Client: The target is the AP complex subunit sigma from Coleoidea: MLKFLLIINKAGRLRLSHYFEHHLQEDRSAMERDIVRHCLASDDKQCTFWEYRDFVVVYRKYVNLYLVAAVTSDENELAIYELMHNLLETLNVYFDKVSELDIIYNIDRVHVIIQEMFNTGYVMETSKNKALTSLRLLDTVKR

The starting design is a 68-residue minibinder: SKEFERMFQEIVKDLLPDQKAHLRRIFDFSVRYYSEEYPDNPGEFAYDMNRTMEILRELQAYLLAQNQ

This is the structural model for those sequences.
């Protein structure tokens, strides 16, 4: 099960957190601080994973960002790397090579993409067209 | 809530009208999204909204620099 996703910049600033299940605010703050520190310490690696509490934290570096997934220990880490790759490719389609500023400026749209791709934490939505459908409707309403 | 709306108005007060409208869409989406995510948990709503407000302040700084 996918528990949450984080997007972190190289300065240690959290750009997005997306939780698929309930966590207390104090727990979220503590987990995010600990994970951010570990990501900064792991910047020499393109990808890695480690145990944290009862989770496995999966890390993948993308240009100037860290993509992080917290999963249950029964998950296959290689499958999680593929999910994070698919998220990145979806963001690249939507933003035409996604940047940190694209995420900051469009955090609402990034949340929608994540929700459409990983709705239950076990279900991977690989269709970029389906993942983008809700955004097309959202953009139409704003017109 | 009223506190986040007050914070939002302070963030956007010196921005151009199009910039205010854009940040308003992000703010309104976040209020709706986190209200639906945490219907009975005001502390968790506040945690995520505070993170949204930090992002809006960073966007404010960027947009003010672009306006010069």
């Amino acid at each position: 099960m996918l528990k949450f996703l984080l997007i972190i910049n190289k300065a240690g600033r959290l750009r997005l957190s997306h939780y698929f299940e309930h966590h207390l605010q104090e727990d979220r703050s503590a987990m995010e601080r600990d994970i951010v520190r570990h990501c900064l310490a792991s910047d020499d690696k393109q990808c890695t994973f480690w145990e944290y509490r009862d989770f496995v934290v999966v890390y993948r570096k993308y240009v100037n960002l860290y993509l992080v997934a917290a999963v249950t220990s029964d998950e296959n880490e290689l499958a999680i790397y593929e999910l994070m790759h698919n998220l990145l490719e979806t963001l690249n389609v939507y933003f035409d090579k996604v940047s940190e500023l694209d995420i900051i400026y469009n955090i609402d749209r990034v949340h929608v993409i994540i929700q459409e791709m990983f709705n239950t934490g076990y279900v991977m939505e690989t269709s970029k067209n389906k993942a983008l459908t809700s955004l097309r409707l959202l953009d139409t309403v704003k017109r | 809530s009223k506190e986040f709306e007050r914070m939002f108005q302070e963030i956007v007060k010196d921005l151009l009208p199009d910039q205010k409208a854009h940040l308003r869409r992000i703010f309104d989406f976040s209020v709706r999204y986190y209200s639906e995510e945490y219907p009975d948990n005001p502390g968790e709503f506040a945690y995520d909204m505070n993170r949204t407000m930090e992002i809006l302040r960073e966007l404010q700084a960027y947009l003010l620099a672009q306006n010069q």

What is the site like?

Consultant: It includes the target's strand from Arg15 to Tyr19 with its flanking loops, a helix carrying Gln25, Arg28 and Glu32, and a mostly helical stretch from Leu101 to Gln115. Every structure and binding change here is a computational prediction, not an observation.

Client: As a first step, does Leu59 to Phe make the binder stick better?

Consultant: No, predicted binding is worse. This puts a bulkier, aromatic side chain on binder helix 3, but neither version has a reliable pose, so contacts cannot say why. The starting design remains the template, the best version so far, on which each step builds.

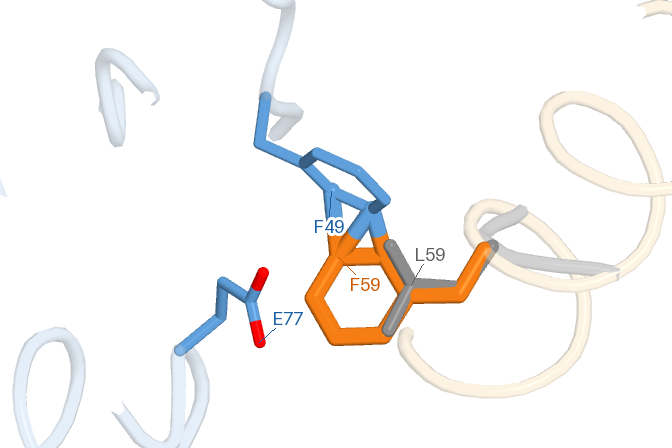
Leu59 to Phe, with the old binder laid onto the new pose, the old side chain gray, the new one orange, and target Phe49 and Glu77 blue. Each close-up shows one of several predicted models, with close polar atoms joined by dashes; the text follows the consensus of the predictions, so the two can differ.

Client: Would His22 to Leu make the binder better?

Consultant: Probably not; it is predicted to be worse. Helix 2 trades a ring that can hydrogen bond for a purely hydrophobic side chain. With both placements uncertain, the cause stays open.

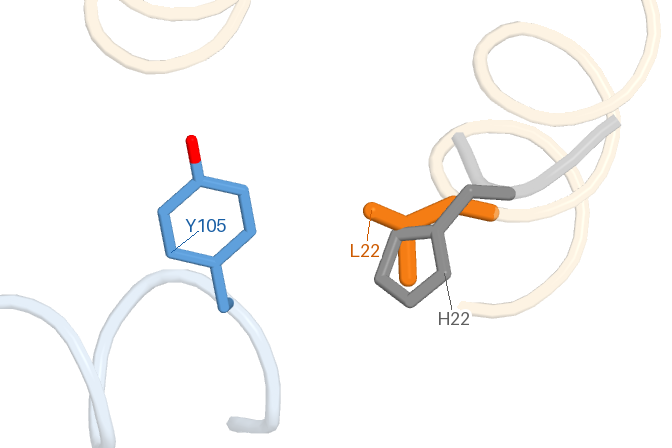
Binder His22 to Leu, shown with target Tyr105.

Client: How is binding affected by Tyr34 to Glu?

Consultant: Positively, in the prediction, and this becomes the template. The binder now has a well-defined pose, which it lacked with tyrosine. Yet Glu34, on helix 2, makes no consistent contact with the target, so its contacts do not explain the gain.

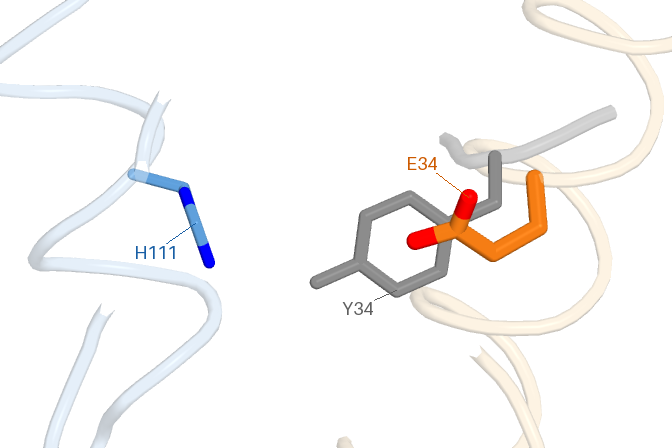
Tyr34 to Glu, shown with target His111.

Client: Suppose Arg25 to Lys is introduced. What happens to binding?

Consultant: It is expected to weaken, so arginine stays. On binder helix 2, Arg25 hydrogen bonds to target Asn106, forms a salt bridge with Asp108 and lies against Arg109 despite their like charges. With lysine, the pose becomes uncertain. Charge alone seems insufficient; arginine's broad guanidinium group may be needed to reach neighboring partners together.

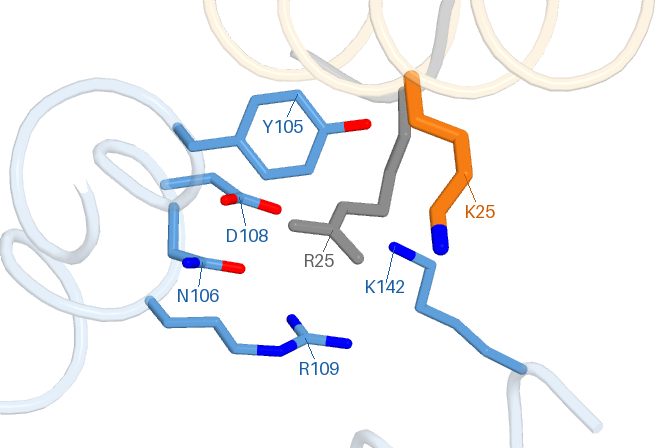
Arg25 to Lys, with target Asn106, Asp108 and Arg109.

Client: Would His22 to Phe, Glu44 to Leu and Tyr62 to Phe together hurt binding?

Consultant: Yes, they are predicted to hurt badly, and none is kept. In the template, binder His22 rests on target Tyr105 and hydrogen bonds to its backbone. On helix 3, Glu44 touches target Leu24 and Gln25, bonds to the Gln25 backbone and pairs with Arg28, while binder Tyr62 leans on target Leu101. The variant cannot be placed reliably. Each mutation removes polar atoms, but their effects cannot be separated.

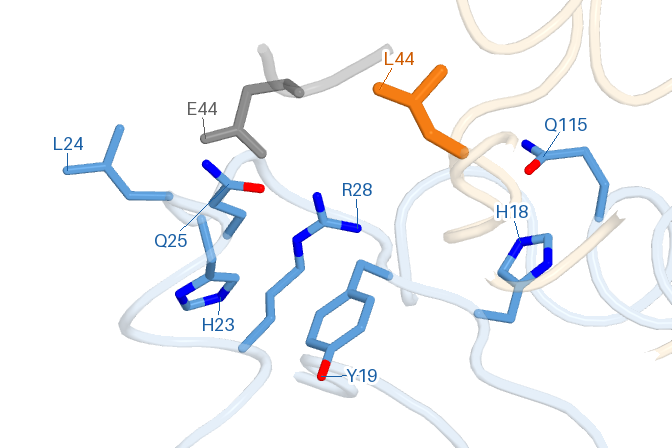
Glu44 to Leu, with the variant laid onto the earlier pose beside target Leu24, Gln25 and Arg28.

Client: Does Arg25 to Pro give a better grip on the target?

Consultant: No, computed binding is far worse, with no dependable pose, so the template stands. Proline cannot reproduce arginine's bonds to target Asn106 and Asp108. It also lacks a backbone amide hydrogen and may distort helix 2, which could explain why it fares worse than lysine.

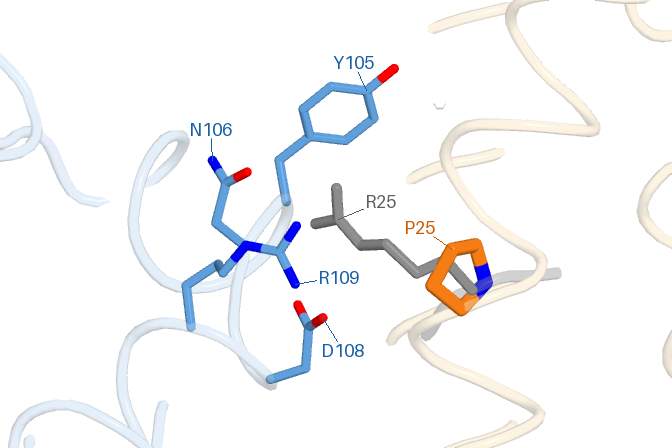
Arg25 to Pro, overlaid on the earlier pose with target Asn106, Asp108 and Arg109.

Client: Would Leu63 to Lys be an improvement?

Consultant: Probably not; it looks far worse in the prediction. Leu63, on helix 3, sits against target Tyr105, and with lysine the binder has no clear placement. A charged tip is presumably costly to bury where leucine offers the ring a nonpolar surface. Leucine stays.

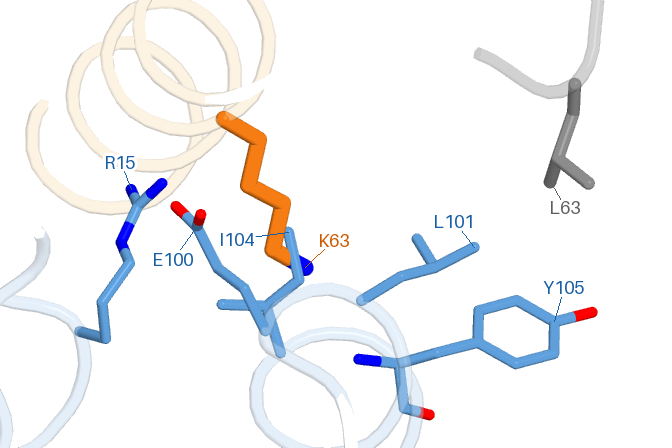
Leu63 to Lys, overlaid on the earlier pose with target Leu101, Ile104 and Tyr105.

Client: What do Glu37 to Lys, Glu44 to Asn and Arg51 to His do to binding together?

Consultant: They improve predicted binding greatly, and all enter the template. On helix 2, Glu37 has no regular partner, whereas Lys37 lies along target Tyr19, hydrogen bonds to its backbone and makes a backbone hydrogen bond to target His22.

On helix 3, Asn44 replaces glutamate's salt bridge to target Arg28 with a hydrogen bond. It still touches target Gln25, but leaves Leu24 and bonds to the backbone of His23 instead of Gln25. Binder Arg51 pairs with target Glu32 but sits near the positive Arg28; His51 instead nestles against target Leu14 and Arg15, bonding to the Leu14 backbone.

Elsewhere, binder Tyr33 gains packing and a hydrogen bond with target His18, and binder Tyr47 gains packing against target Glu32. Backbone bonding and reduced repulsion plausibly help, but no single mutation can take the credit.

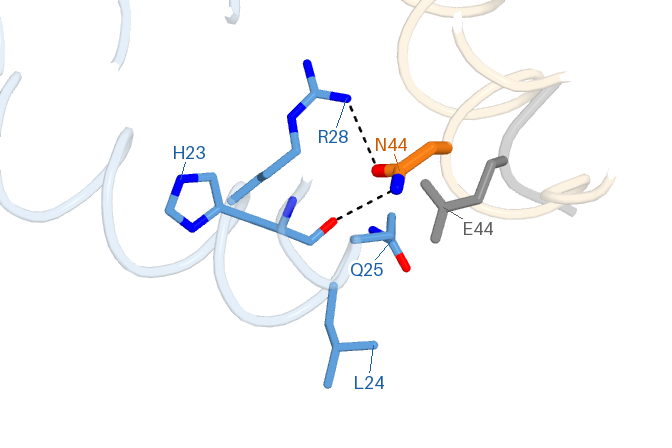
Glu44 to Asn, with target His23, Leu24, Gln25 and Arg28.

Client: Suppose the next step is Tyr38 to Thr. What follows?

Consultant: Modelled binding weakens, so tyrosine stays. From a binder loop, Tyr38 contacts target His22 and hydrogen bonds to Arg28. Threonine holds neither, probably because it is too short. The pose also shifts: binder Phe29 picks up target Val112 and binder Asp48 bonds to target Gln25, while binder Ile26 and Tyr33 lose target Tyr105 and His18, respectively.

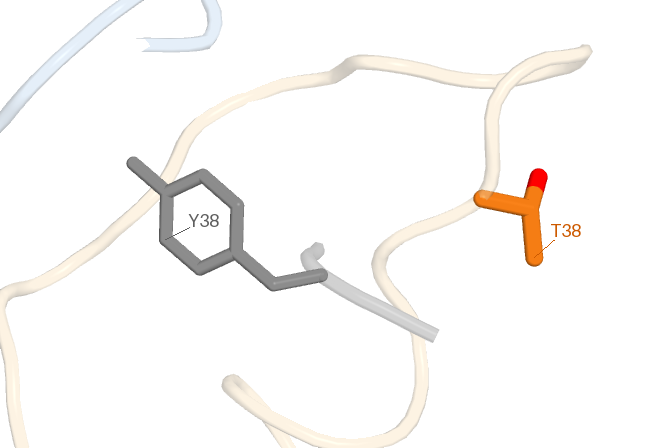
Tyr38 to Thr, with the old binder laid onto the new pose and no target residue close enough to draw.

Client: Would Gln60 to Ala hurt how the binder sticks?

Consultant: No, little effect is predicted. Neither residue keeps up contact with the target from this spot on helix 3, which probably explains the tolerance. The template keeps Gln60.

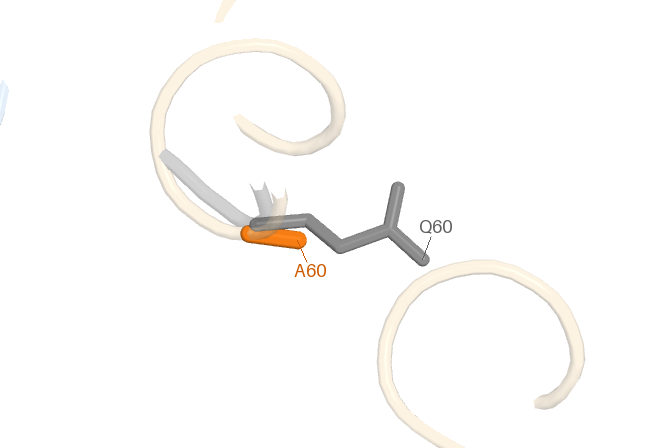
Gln60 to Ala, with no target residue close enough to draw.

Client: Does Tyr47 to Trp make it stick better?

Consultant: No, it makes predicted binding worse and is set aside. Tyr47, on helix 3, lies across target Gln25, Arg28, Ser29 and Glu32, hydrogen bonding to Glu32. Tryptophan keeps the others but loses Glu32 entirely. Binder Asn44 gains a bond to the target's Gln25 backbone, while binder His51 loses target Arg15. Tyrosine's hydroxyl seems more useful here than a larger ring.

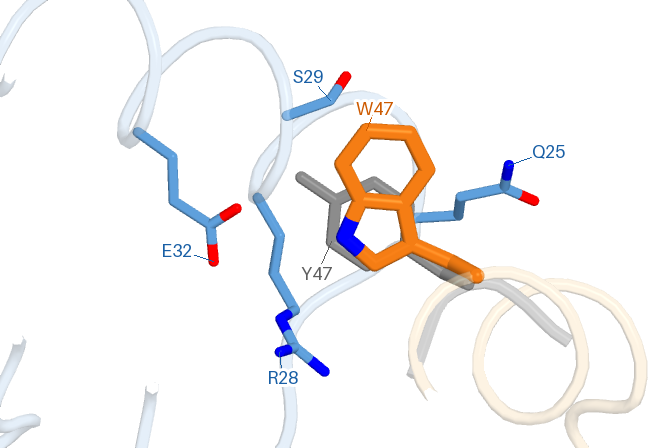
Tyr47 to Trp, with target Gln25, Arg28, Ser29 and Glu32.

Client: Would Phe29 to Gln make a better binder?

Consultant: Probably not; the prediction is worse, and phenylalanine stays. From helix 2, its ring covers target Asp108 and His111, while glutamine reaches only Asp108. Binder Arg25, Ile26 and His51 also lose contacts with target Asn106, Tyr105 and Leu14, respectively. A rigid ring may seat the helix better than a flexible amide.

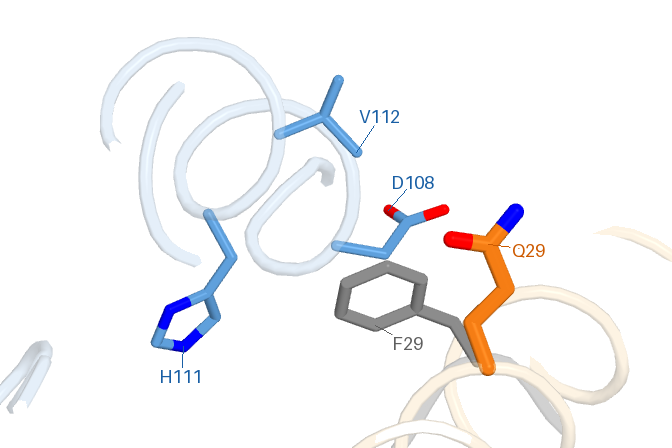
Phe29 to Gln, with target Asp108, His111 and Val112.

Client: How does binding respond to Glu34 to Tyr?

Consultant: It is predicted to improve, making this the template. Where glutamate has no lasting contact, Tyr34 hydrogen bonds to target His111. Binder Phe29 adds target Val112, although binder Ile26 and Tyr33 lose their packing against target Tyr105 and His18, and binder Arg25 nears the target's positive Lys142.

This reverses an earlier favorable mutation. Binder positions 37, 44 and 51 have changed in between, so tyrosine's value apparently depends on the rest of the interface.

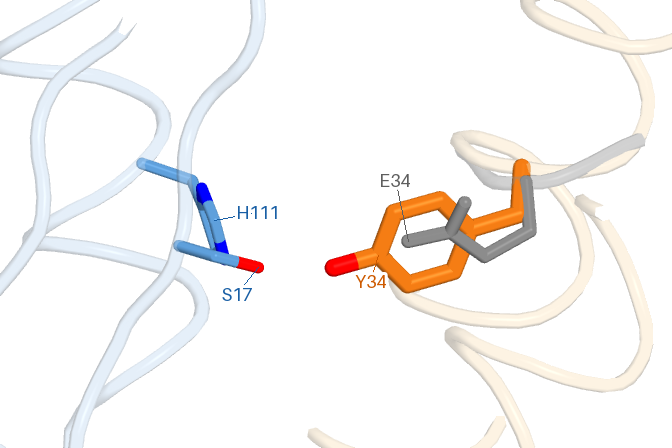
Glu34 to Tyr, with target Ser17 and His111.

Client: Suppose Phe29 to Thr, Gly43 to Thr and Ile55 to Asp come together. What happens?

Consultant: Binding is expected to weaken sharply, and none carries forward. Thr29 keeps target Asp108 but loses His111 and Val112. On helix 3, position 43 only grazes target Gln25 either way. Asp55 retains isoleucine's contact with target Ile104 and adds a salt bridge to Arg15. Binder His51 loses target Arg15, and binder Arg25 no longer rests on target Arg109 or lies near Lys142. The lost ring or a charge beside hydrophobic Ile104 could outweigh the new bridge, but neither is isolated here.

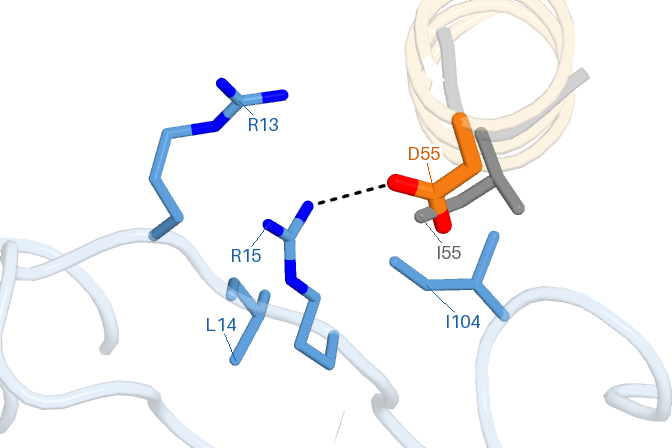
Ile55 to Asp, with target Arg13, Leu14, Arg15 and Ile104.

Client: Would His22 to Leu, Tyr47 to Leu and Asp48 to Trp hurt?

Consultant: Yes, a large loss is predicted, with no trustworthy pose, so the template is unchanged. Leucine side chains cannot make the hydrogen bonds that binder His22 and Tyr47 offer the target's Tyr105 backbone and Glu32. Nor can tryptophan replace the salt bridge from Asp48, on helix 3, to target Arg28. Any of these could contribute.

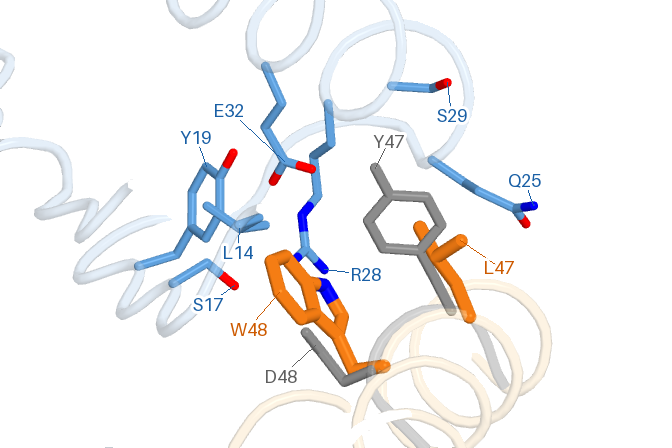
Tyr47 to Leu and Asp48 to Trp, overlaid on the earlier pose with target Tyr19, Gln25, Arg28 and Glu32.

Client: Does Asp48 to Tyr alone strengthen binding?

Consultant: No, computed binding is far worse. Tyrosine lies against target Tyr19 and Arg28 and hydrogen bonds to Arg28, but the salt bridge is gone. Binder Asn44 also loses its bond to that arginine, and binder His51 loses target Arg15. A compact negative group appears to suit this spot better than added bulk, so Asp48 stays.

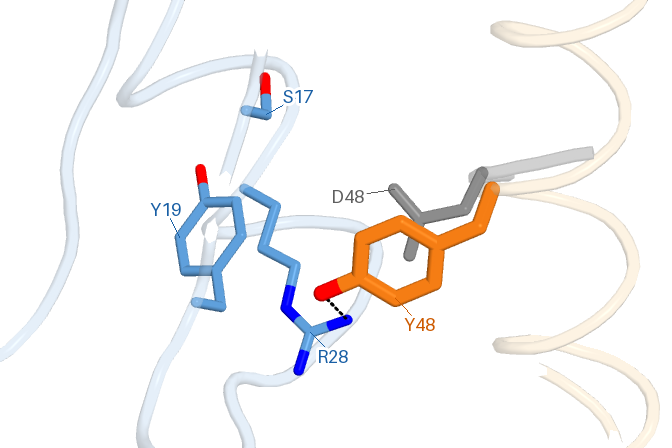
Asp48 to Tyr, with target Ser17, Tyr19 and Arg28.

Client: Which design ranks best overall?

Consultant: The one carrying Glu37 to Lys, Glu44 to Asn and Arg51 to His, with the original Tyr34. It has a confidently modelled interface and is predicted to bind far better than the start: SKEFERMFQEIVKDLLPDQKAHLRRIFDFSVRYYSEKYPDNPGNFAYDMNHTMEILRELQAYLLAQNQ

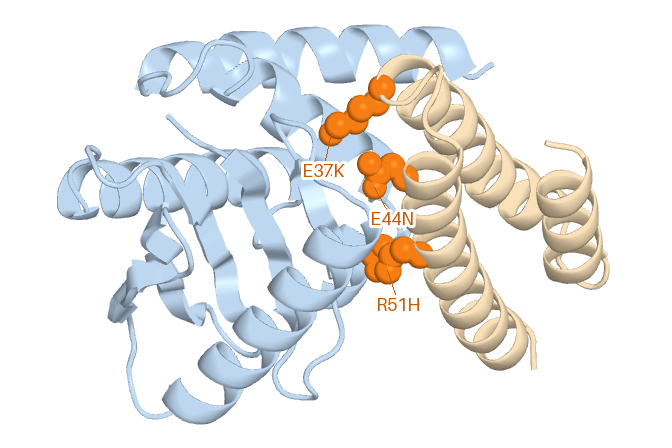
The whole final complex, with the target pale blue, the binder pale orange and side chains that differ from the start as orange spheres.

Client: What does this target want from a binder?

Consultant: On helix 2, the predictions favor His22 bonding to the target's Tyr105 backbone, Arg25 reaching target Asn106 and Asp108, and an aromatic Phe29 against target His111 and Val112. Binder Tyr33, Tyr34 and the loop's Tyr38 supply hydrogen bonds to target His18, His111 and Arg28, respectively. Tyr34 is favored only once Lys37, Asn44 and His51 are present, a group that bonds to the target's backbone.

Along helix 3, they favor polar partners first: Tyr47 for target Glu32, a small acidic Asp48 for target Arg28. Further along, the modelled interface pairs Glu58 with target Arg13 and Arg15, and sets the binder's hydrophobic Ile55, Leu59, Tyr62 and Leu63 against target Leu101, Ile104 and Tyr105.

They argue against putting charge into that hydrophobic patch, replacing binder Arg25 with lysine or proline, removing the rings at binder positions 29 and 38, or trading a well-placed hydrogen bond or salt bridge for bulk.